The target is the substrate-binding protein of a bacterial TRAP-type C4-dicarboxylate transport system.

Target sequence: MKLHKLVAGITACGLLSVAASANAETWRFGLEEIEGSVQDGYAQEFKKLIEEKSDGDVTVELLPYGSWGSTYSALYDAVQNGAIPLGFGSGALGGTVPESQLLSLNFVMPADQMETAKVLNSDEFLKSDAWQDSFRQRGLVPIAELAEGYQVWTTNKEIREPKDMKGLKIRVMDNSLLREGYKAYGAAPITIAYGELYSALQQEQADGNIQPVFAHEEMGFYEVQDYMIFAKQSQFVATLMANEEWYDGLSDEQQSMLDDVTGELVQTGYDIQDKFNSERLETIKEKSDIEIIELTDEQRDKFREMAKPVRDSFVDDVGERGGKALDALLAAFDEKDGDSADMKSSDKDSGDMKSDDDMESADMESEEK

Starting minibinder sequence: MTEEERRERVLFHIKHFFVFNGRPYGDLDADLTPEDLEFLARNKEWFKREFQLFMDKYKLSPESRKIFAKYFE

Predicted structure:
């Protein structure tokens, strides 16, 4: 027992905690998003749990956007080179980890948001060799996946089936996989600079666009669109990454603590994004007459079938490791619904919508959320 | 362009930058014209007020407000 610490600890527990923090190991955690965001909410709970479970032997320092540099690539470089041990990577991560672009494909995740959070953080996907090696090849380790909410269509035309997309000018980011995906529906994908998007929608130079709910609310896209369509085709996903050498250098106890914390945060991450986006959806409903459409599972299945060929283009673009990572994701999803479909794929060739579980569960449970 | 239209355009780009923090949706400097920058220079009090409302919406800490102050001072 350290007698001097005990004597000081009674009256100065807060002060000794500060002094113990001066001796404590610090984990710096770089964020892509501002305070009050989904990533920040997750990171605050991560910090809390790590500090509690380590009894203050580890402290976490959160570095919000603007603290570490002005670009996402600067954050990713800082984690890769070990300047900081932890950071989020998301929409721009494909420049560093090309295989991570599988998270942007349509219809490769469950429709249900909590089920998606579980699948993305499952041993079958998160711990798969292909997903792990995609990051480790670049000096990184993926330790958690944070789904930040549905990517939602807004349009000036009612969309319920792929035929409704025919000829529609849908704004997409300048990304060949996204363009191919919307072409597959019969749409006419166009690239418009984000800063011109509101005006282009207002003037019908674009017929629709795809954003998370919070972006539709903040940027006012609901003001210039007639329909807001929850196709549940994808979510915006951020990967919590560690520097590889730092992670492998952790004690077994520290690695176990990190795994326990990220496991606990699967539900917490869902709760944070659900609250954040639900509040903003309520604001949209209060401020406008935009028609909210939730596609049925049958309607979604039609879009899913037409999106499947884009998976081959993804594999062509990023290579076999990306294909294996995508297979692991689909098996983790299909393992719950139709693992027998993978084992029977040679005798059915249906390979997609034919699992009884997929069709049935997606229809019922998606609608209730 | 009217003054109201200029104000809405500038505010849109500022919100985009701060909501996404340089996410793939764009960059603050990329979409501002010399006329937009001149408008900001003439309307610093309006701009500062809109930014304060944004920081309050997200409940930014004093430390984070200091970090972002460089864009408005």
């Amino acid at each position: 027992m350290k007698l001097h610490k005990l004597v000081a600890g009674i009256t100065a527990c807060g002060l000794l905690s500060v002094a113990a923090s001066a001796n404590a190991e610090t984990w710096r955690f770089g964020l892509e998003e501002i305070e009050g965001s989904v990533q920040d909410g997750y990171a605050q709970e991560f910090k809390k749990l790590i500090e509690e479970k380590s009894d203050g032997d580890v402290t976490v320092e959160l570095l919000p956007y603007g603290s570490w540099g002005s670009t996402y690539s600067a954050l990713y470089d800082a984690v890769q080179n070990g300047a900081i041990p932890l950071g989020f990577g998301s929409g721009a991560l494909g420049g560093t980890v090309p295989e991570s672009q599988l998270l942007s494909l349509n219809f490769v995740m469950p429709a249900d948001q909590m089920e998606t959070a579980k699948v993305l953080n499952s041993d079958e996907f998160l711990k798969s060799d292909a997903w792990q090696d995609s990051f480790r090849q670049r000096g990184l380790v993926p330790i958690a996946e944070l789904a930040e909410g549905y990517q939602v269509w807004t349009t000036n035309k009612e969309i319920r089936e792929p035929k409704d997309m025919k000829g529609l000018k849908i704004r997409v980011m300048d990304n060949s996989l996204l363009r191919e995906g919307y072409k597959a529906y019969g749409a006419a994908p166009i690239t418009i600079a984000y800063g011109e998007l509101y005006s282009a929608l207002q003037q019908e130079q674009a017929d629709g666009n795809i954003q998370p709910v919070f972006a539709h609310e903040e940027m006012g896209f609901y003001e210039v669109q007639d329909y807001m369509i929850f196709a549940k085709q994808s979510q915006f996903v951020a990967t919590l990454m560690a520097n590889e050498e730092w992670y492998d250098g952790l004690s077994d106890e520290q690695q176990s603590m990190l795994d326990d914390v990220t496991g606990e945060l699967v539900q917490t991450g869902y709760d944070i994004q659900d609250k954040f986006n639900s509040e903003r959806l309520e604001t949209i409903k209060e401020k406008s007459d935009i028609e909210i459409i939730e596609l049925t599972d049958e309607q979604r299945d039609k879009f899913r079938e037409m999106a499947k060929p884009v998976r081959d283009s993804f594999v062509d673009d990023v290579g076999e490791r990306g294909g294996k990572a995508l297979d692991a994701l689909l098996a983790a999803f299909d393992e719950k619904d139709g693992d027998s479909a993978d084992m029977k794929s040679s005798d059915k060739d249906s390979g997609d919508m034919k699992s009884d579980d997929d069709m049935e569960s997606a229809d019922m449970e998606s609608e209730e959320k | 362009m009217t003054e109201e239209e200029r104000r809405e355009r500038v505010l849109f780009h500022i919100k985009h930058f701060f909501v996404f923090n340089g996410r793939p949706y764009g960059d603050l400097d990329a979409d501002l014209t010399p006329e937009d920058l001149e408008f900001l220079a003439r309307n610093k009090e309006w701009f500062k007020r809109e930014f304060q409302l944004f920081m309050d919406k997200y409940k930014l800490s004093p430390e984070s407000r200091k970090i972002f102050a460089k864009y408005f001072e």

Every structure and every effect on binding described here comes from computation, not from experiment.

In your view, is the Y58R+S64Q variant a gain or a loss for binding? The prediction is a loss. The binder's Tyr58, in helix 2, trades an aromatic ring for a flexible positive side chain, and Ser64, in helix 3, becomes a longer amide. Neither the variant nor the starting design can be placed reliably on the target, so contacts offer no explanation. The starting design remains the reference, the best design so far.

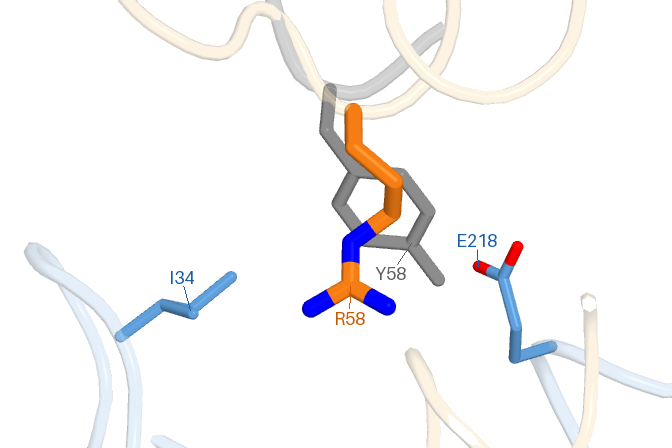
Y58R near the target's Ile34 and Glu218, with the earlier binder overlaid on the variant's pose, the old side chain in gray, the new one in orange and target residues in blue. In every panel, a dashed line is a polar contact in that particular model; the text counts only contacts that most of the models share.

Would Y25G+S64N+F68D be a gain or a loss for binding to the target? A loss, as modelled. The binder gives up two aromatic rings, Tyr25 in a loop and Phe68 in helix 3, while Ser64 becomes asparagine. Such rings can bury much surface against a partner, but with the docking uncertain before and after, no lost contact can be identified. The reference stays.

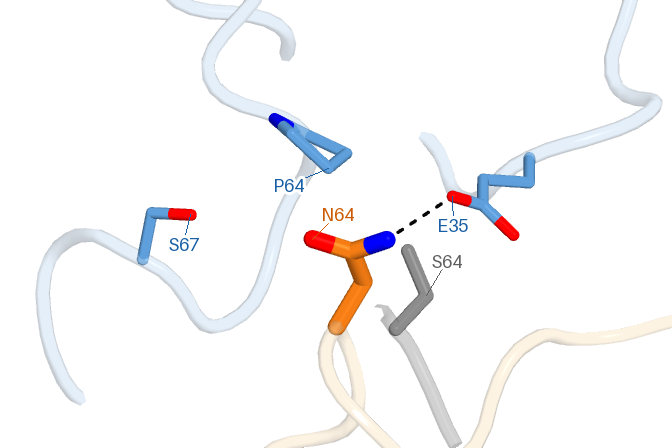
S64N with the target's Glu35, Pro64 and Ser67.

How would you rate F20Y+Y58R+S64Q: helps, hurts, or neutral? It is predicted to hurt. This variant repeats the first pair of replacements and adds a hydroxyl to the binder's Phe20 in helix 1. There is still no dependable pose to interpret, and none of the three is kept.

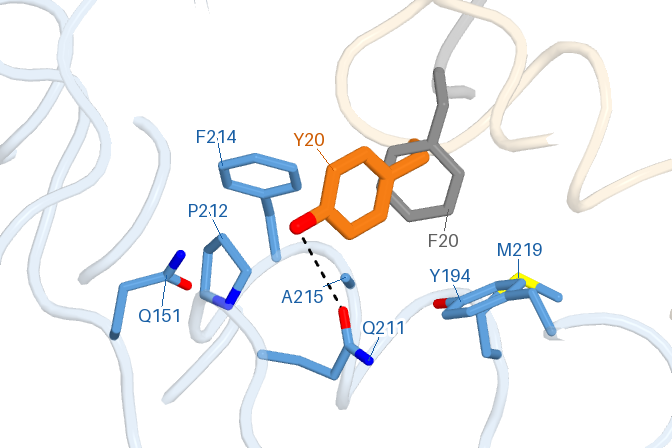
F20Y among target residues including Tyr194, Gln211, Phe214 and Met219.

What is the impact of F12H+P24G on binding strength? Predicted strength increases, and the binder now settles into a credible pose. His12, in helix 1, rests against the target's Tyr198 and Met219 and hydrogen-bonds to the Met219 backbone. Histidine keeps a flat ring while supplying polar atoms that phenylalanine lacks.

The binder's Gly24 only grazes the target's Ser70, though removing proline may let its loop take a more suitable shape. The two replacements arrive together, so neither can claim the credit alone. Both enter the new reference.

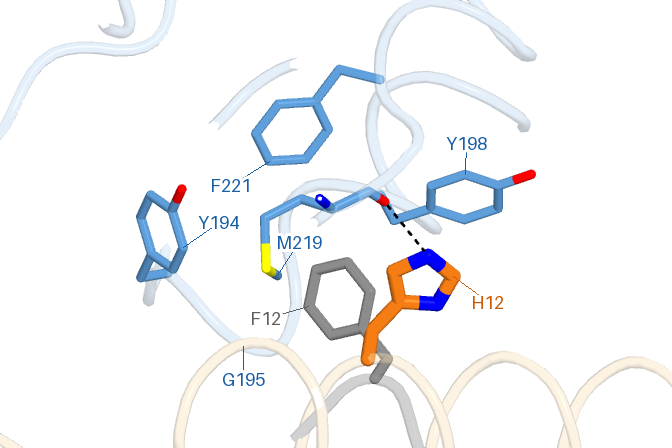
F12H with the target's Tyr194, Gly195, Tyr198, Met219 and Phe221.

Do you expect K15D+G22A+K57A to be a gain or a loss for binding? Seemingly a large loss, with the model no longer settling on a pose. In the reference, the binder's Lys15 hydrogen-bonds to the backbone of the target's Glu218 and lies against Met219. Lys57, in helix 2, forms salt bridges with the target's Glu217 and Glu218, while Gly22, at the end of helix 1, brushes the target's Tyr65 and Ser70.

Removing both positive charges and adding a negative one beside this acidic patch is a plausible cause, although the methyl added at position 22 may also matter. The reference is unchanged.

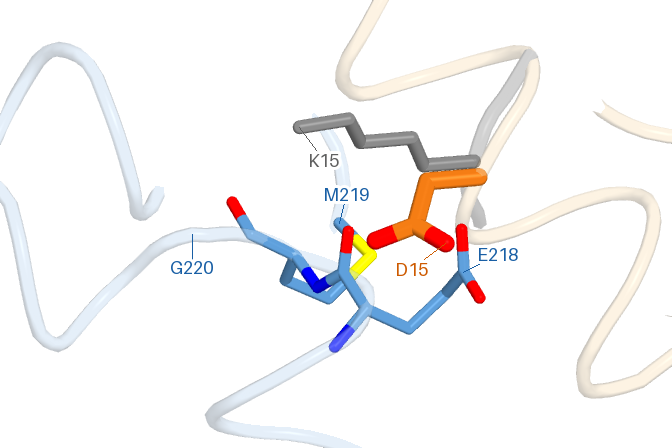
K15D near the target's Glu218, Met219 and Gly220, with the variant overlaid on the reference pose.

Would H13K+H16A+F18I bring a gain or a loss? A predicted gain. All three replacements lie in binder helix 1. Lys13 keeps the contact that histidine made with the target's Gly195 and adds a salt bridge to Glu196. Ala16 still touches the target's Tyr194 but gives up Met219, and Ile18, like the phenylalanine before it, has only a faint contact with the target's Ile34.

The pose shifts, and the binder's Lys15 gains a salt bridge to the target's Glu218. Better charge pairing and less bulk at position 16 could both contribute, but their effects cannot be separated. This variant becomes the reference.

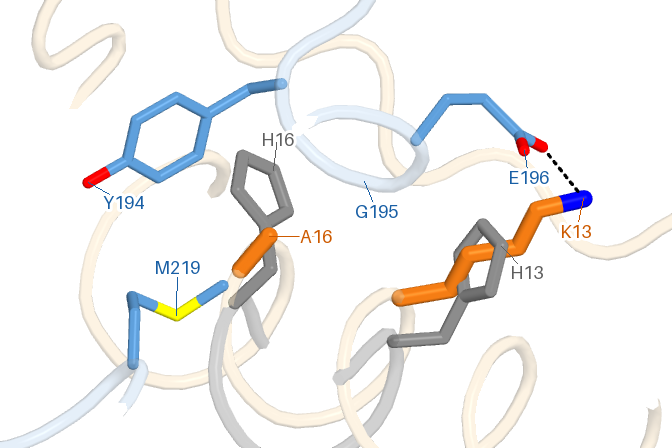
H16A and H13K with the target's Tyr194, Gly195, Glu196 and Met219.

Does A16T+S64A+I67F help, hurt, or leave binding as it is? It hurts in the computation, and the pose becomes uncertain. In the reference, the binder's Ala16 sits against the target's Tyr194, Ser64 hydrogen-bonds to the target's Glu35, and Ile67, in helix 3, lies on the target's Gly66. Alanine at position 64 cannot make that side-chain bond, and threonine and phenylalanine may crowd their sites. Any of these could be responsible, and all are dropped.

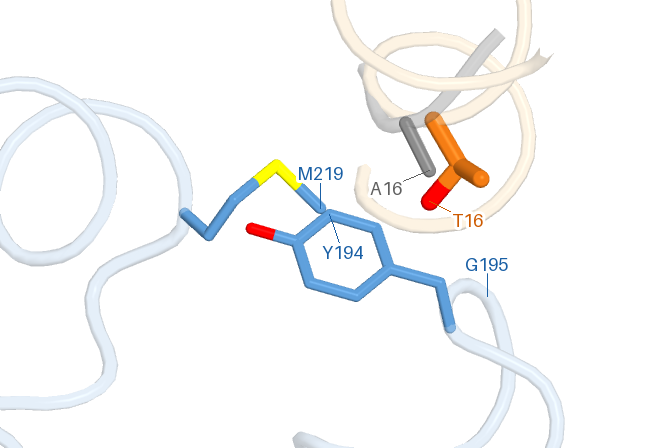
A16T with the target's Tyr194, Gly195 and Met219.

What does G22K do to binding strength? Modelled strength decreases. The binder's Gly22 makes a backbone hydrogen bond to the target's Tyr72, whereas Lys22 finds no lasting contact. The pose moves, and although the binder's Ala16 picks up the target's Met219, its Arg23 no longer rests on Tyr72.

This single replacement suggests that the end of helix 1 needs the small size or backbone freedom of glycine. That also fits the earlier variant containing G22A. The reference keeps Gly22.

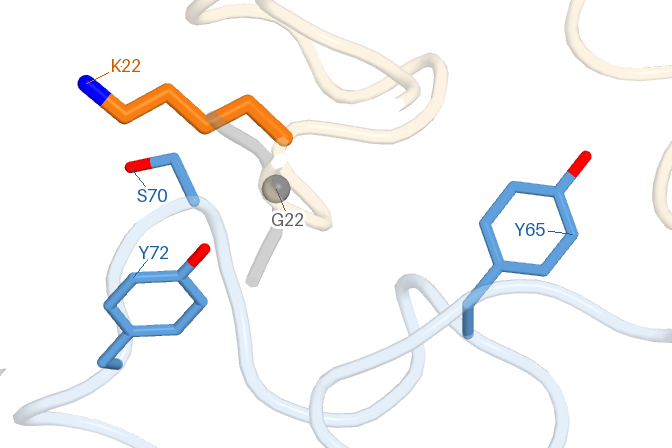
G22K with the target's Tyr65, Ser70 and Tyr72.

Would you call R23F a gain or a loss for binding? The prediction is a large gain. Arg23, in the binder loop after helix 1, lies against the target's Glu33 and Tyr72 and makes a backbone hydrogen bond to Tyr72. Phe23 instead nestles against the target's Ile34, Ser37 and Phe214, a largely nonpolar site that probably suits an aromatic ring well.

Helix 1 adjusts too. The binder's Glu8 gains a hydrogen bond to the target's Gln202, and its Ala16 and Val19 both meet the target's Met219. The binder's Lys15 loses its salt bridge to Glu218, and Phe20 leaves the target's Ala215. Since nothing else is replaced, the net benefit belongs to R23F, which joins the reference.

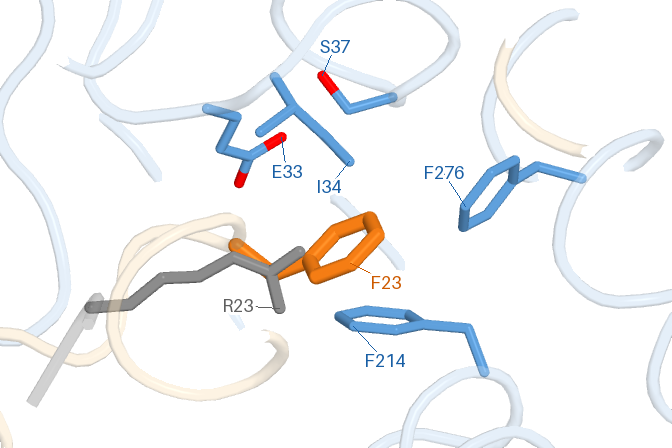
R23F with the target's Glu33, Ile34, Ser37, Phe214 and Phe276, the earlier binder overlaid on the variant's pose.

Is H12Y+Y25H+Y58W a gain or a loss for binding to the target? A heavy loss, according to the model. The binder's Tyr12 touches more of the target than histidine does, but its hydrogen bond moves from the Met219 backbone to that of Tyr194. The binder's Tyr25 lies on the target's Tyr194 and hydrogen-bonds to Gln211, while His25 does neither and merely skims Met173.

The binder's Tyr58 fits against the target's Ile34, Gly36, Glu218, Phe276 and Arg280, hydrogen-bonding to both charged residues. Trp58 keeps the packing and adds Ser37, but drops the bond to Arg280. Elsewhere, the binder's Lys15 regains its salt bridge, while Glu8, Ala16 and Phe54 lose contacts with the target's Gln202, Met219 and Ile34, respectively. The extra packing apparently fails to make up for the lost interactions, and the reference holds.

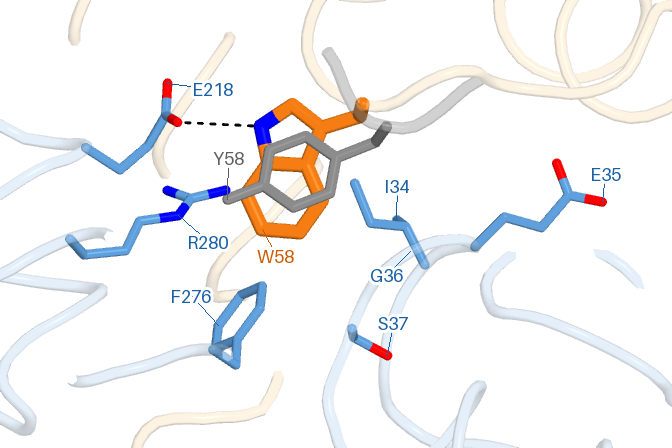
Y58W among target residues including Ile34, Ser37, Glu218, Phe276 and Arg280.

How does Y25F+G26A rate: helpful, harmful, or neutral? It is predicted to be very harmful. Without a hydroxyl, the binder's Phe25 cannot hydrogen-bond to the target's Gln211, and it leaves Tyr194 as well. Ala26 loses the light contacts that glycine has with the target's Tyr72 and Ala92.

Their loop neighbors also let go: the binder's Gly24 loses its backbone bond with the target's Gly91, and Asp27 comes off the target's Thr71. The bond from binder Glu8 to target Gln202 disappears too. The hydroxyl may anchor this loop, or the added methyl may distort it. Neither replacement is retained.

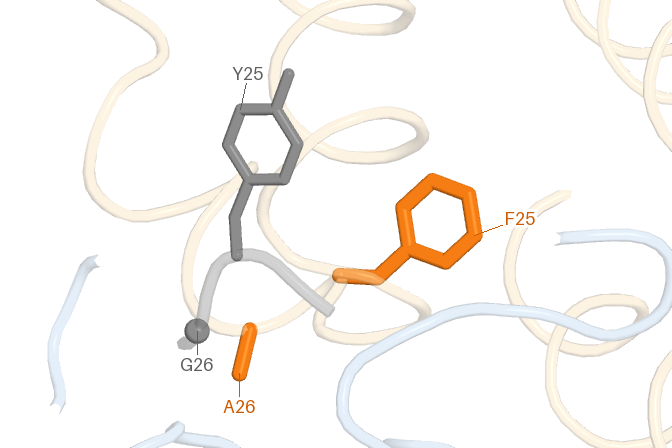
Y25F and G26A, with the earlier binder overlaid on the variant's pose and no target residue near enough to be drawn.

How does K13I+K15V+F68M affect binding strength? Computed strength falls sharply. The binder's Ile13 touches the target's Gly195 but cannot replace the salt bridge to Glu196. Val15 lies against the target's Glu218 and Met219 without the hydrogen bond that lysine makes to the Glu218 backbone. In helix 3, Phe68 covers the target's Ile34 and Tyr65, whereas Met68 hardly reaches Ile34.

The binder's Phe20 moves from the target's Tyr194 to Tyr72, and Tyr25 gains a bond to the target's Gln151, while the binder's Glu8 and Asn21 lose their bonds to Gln202 and Tyr72. Nonpolar side chains seem poor substitutes for lysines facing glutamates, though the missing ring may share the blame. The reference stands.

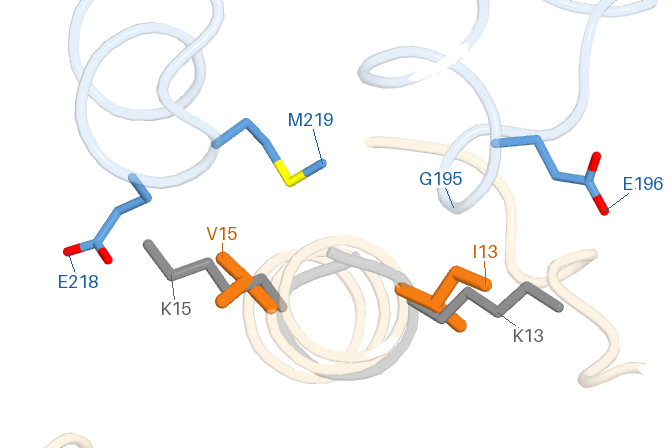
K15V and K13I with the target's Gly195, Glu196, Glu218 and Met219.

In your judgment, is F20L a gain or a loss for binding? Seemingly a loss, in the model. The binder's Leu20 still touches the target's Tyr194 and even adds a backbone hydrogen bond to Tyr72. However, the binder's Tyr25 and Leu28 both lose their hold on Tyr194. The phenylalanine ring may organize a nonpolar cluster around that tyrosine in a way the smaller leucine cannot. Phe20 stays in the reference.

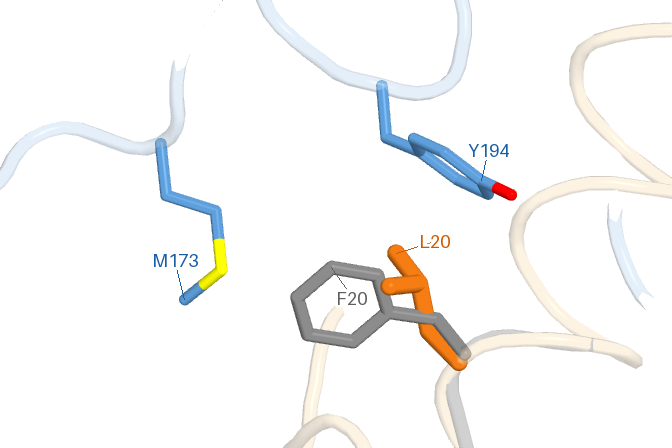
F20L with the target's Met173 and Tyr194.

Would K13E+K15E+A16R be a gain or a loss? A large predicted loss, leaving no trustworthy pose. The binder's Lys13 and Lys15 interact with the target's Glu196 and Glu218, so glutamates there would probably be repelled. Arginine must also fit where the binder's small Ala16 meets the target's Tyr194 and Met219. Repulsion and crowding both agree with earlier variants at these positions, but neither is isolated here. The reference is kept.

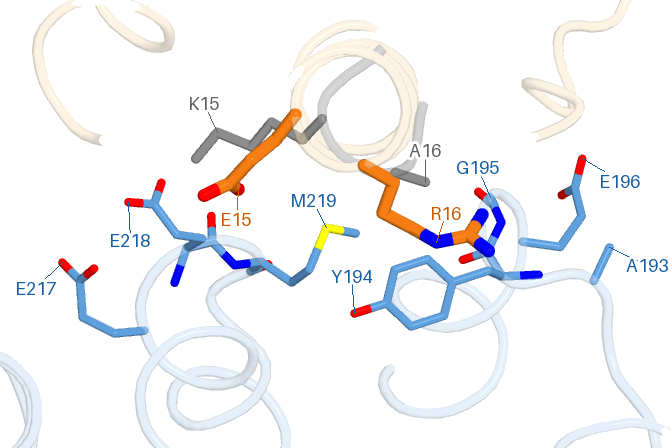
A16R and K15E near target residues including Tyr194, Glu196, Glu218 and Met219, with the variant overlaid on the reference pose.

Is K57R helpful, harmful, or neutral? It is about neutral in the prediction. Like lysine, the binder's Arg57 forms salt bridges with the target's Glu217 and Glu218 and sits near the similarly charged Arg280. The binder's Tyr25 slips off the target's Tyr194, with little apparent effect overall. Positive charge seems to matter more here than which side chain carries it, and the reference retains Lys57.

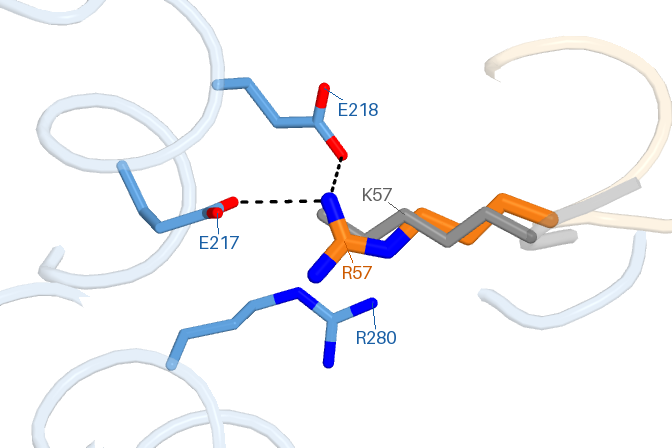
K57R with the target's Glu217, Glu218 and Arg280.

The best design overall is the reference carrying F12H+H13K+H16A+F18I+R23F+P24G. It has a well-defined modelled interface and is predicted to bind far better than the starting design.

Final sequence: MTEEERRERVLHKIKAFIVFNGFGYGDLDADLTPEDLEFLARNKEWFKREFQLFMDKYKLSPESRKIFAKYFE

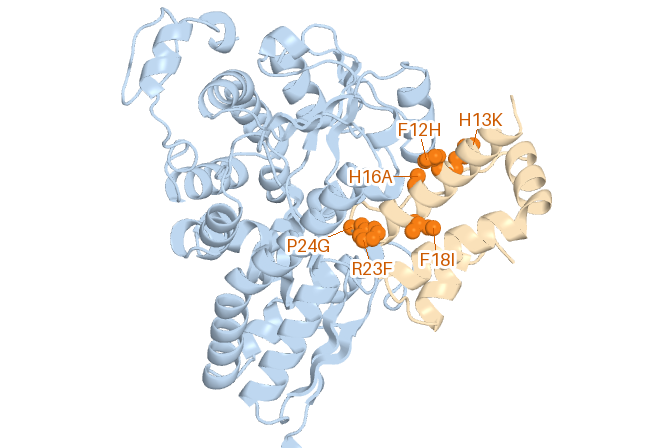
The whole final complex, with the target in pale blue, the binder in pale orange and the side chains that differ from the start as orange spheres.

For this target, the predictions favor well-fitted aromatic rings supported by positive charges. The clearest preference is for phenylalanine at binder position 23, against the target's Ile34 and Phe214. The binder's Phe54, Leu60 and Phe68 also cover Ile34, and Tyr58 joins them while hydrogen-bonding to the target's Glu218 and Arg280. Around the target's Tyr194, the favored binder residues are Phe20, Leu28, a small Ala16, and Tyr25 with its hydroxyl bonded to the target's Gln211.

The predictions also favor lysines at binder positions 13 and 15, facing the target's Glu196 and Glu218, and lysine or arginine at 57, beside Glu217 and Glu218. The binder's His12 and Ser64 supply hydrogen bonds to the target's Met219 backbone and Glu35. Glycines at binder positions 22, 24 and 26 appear to let the loop lie close to the target.

The models argue against lysine at binder position 22 and leucine at 20, each tested alone. On the less direct evidence of combined replacements, they also discourage acidic or nonpolar residues at 13 and 15, added bulk at 16, and removing the tyrosine hydroxyl at 25 or 58.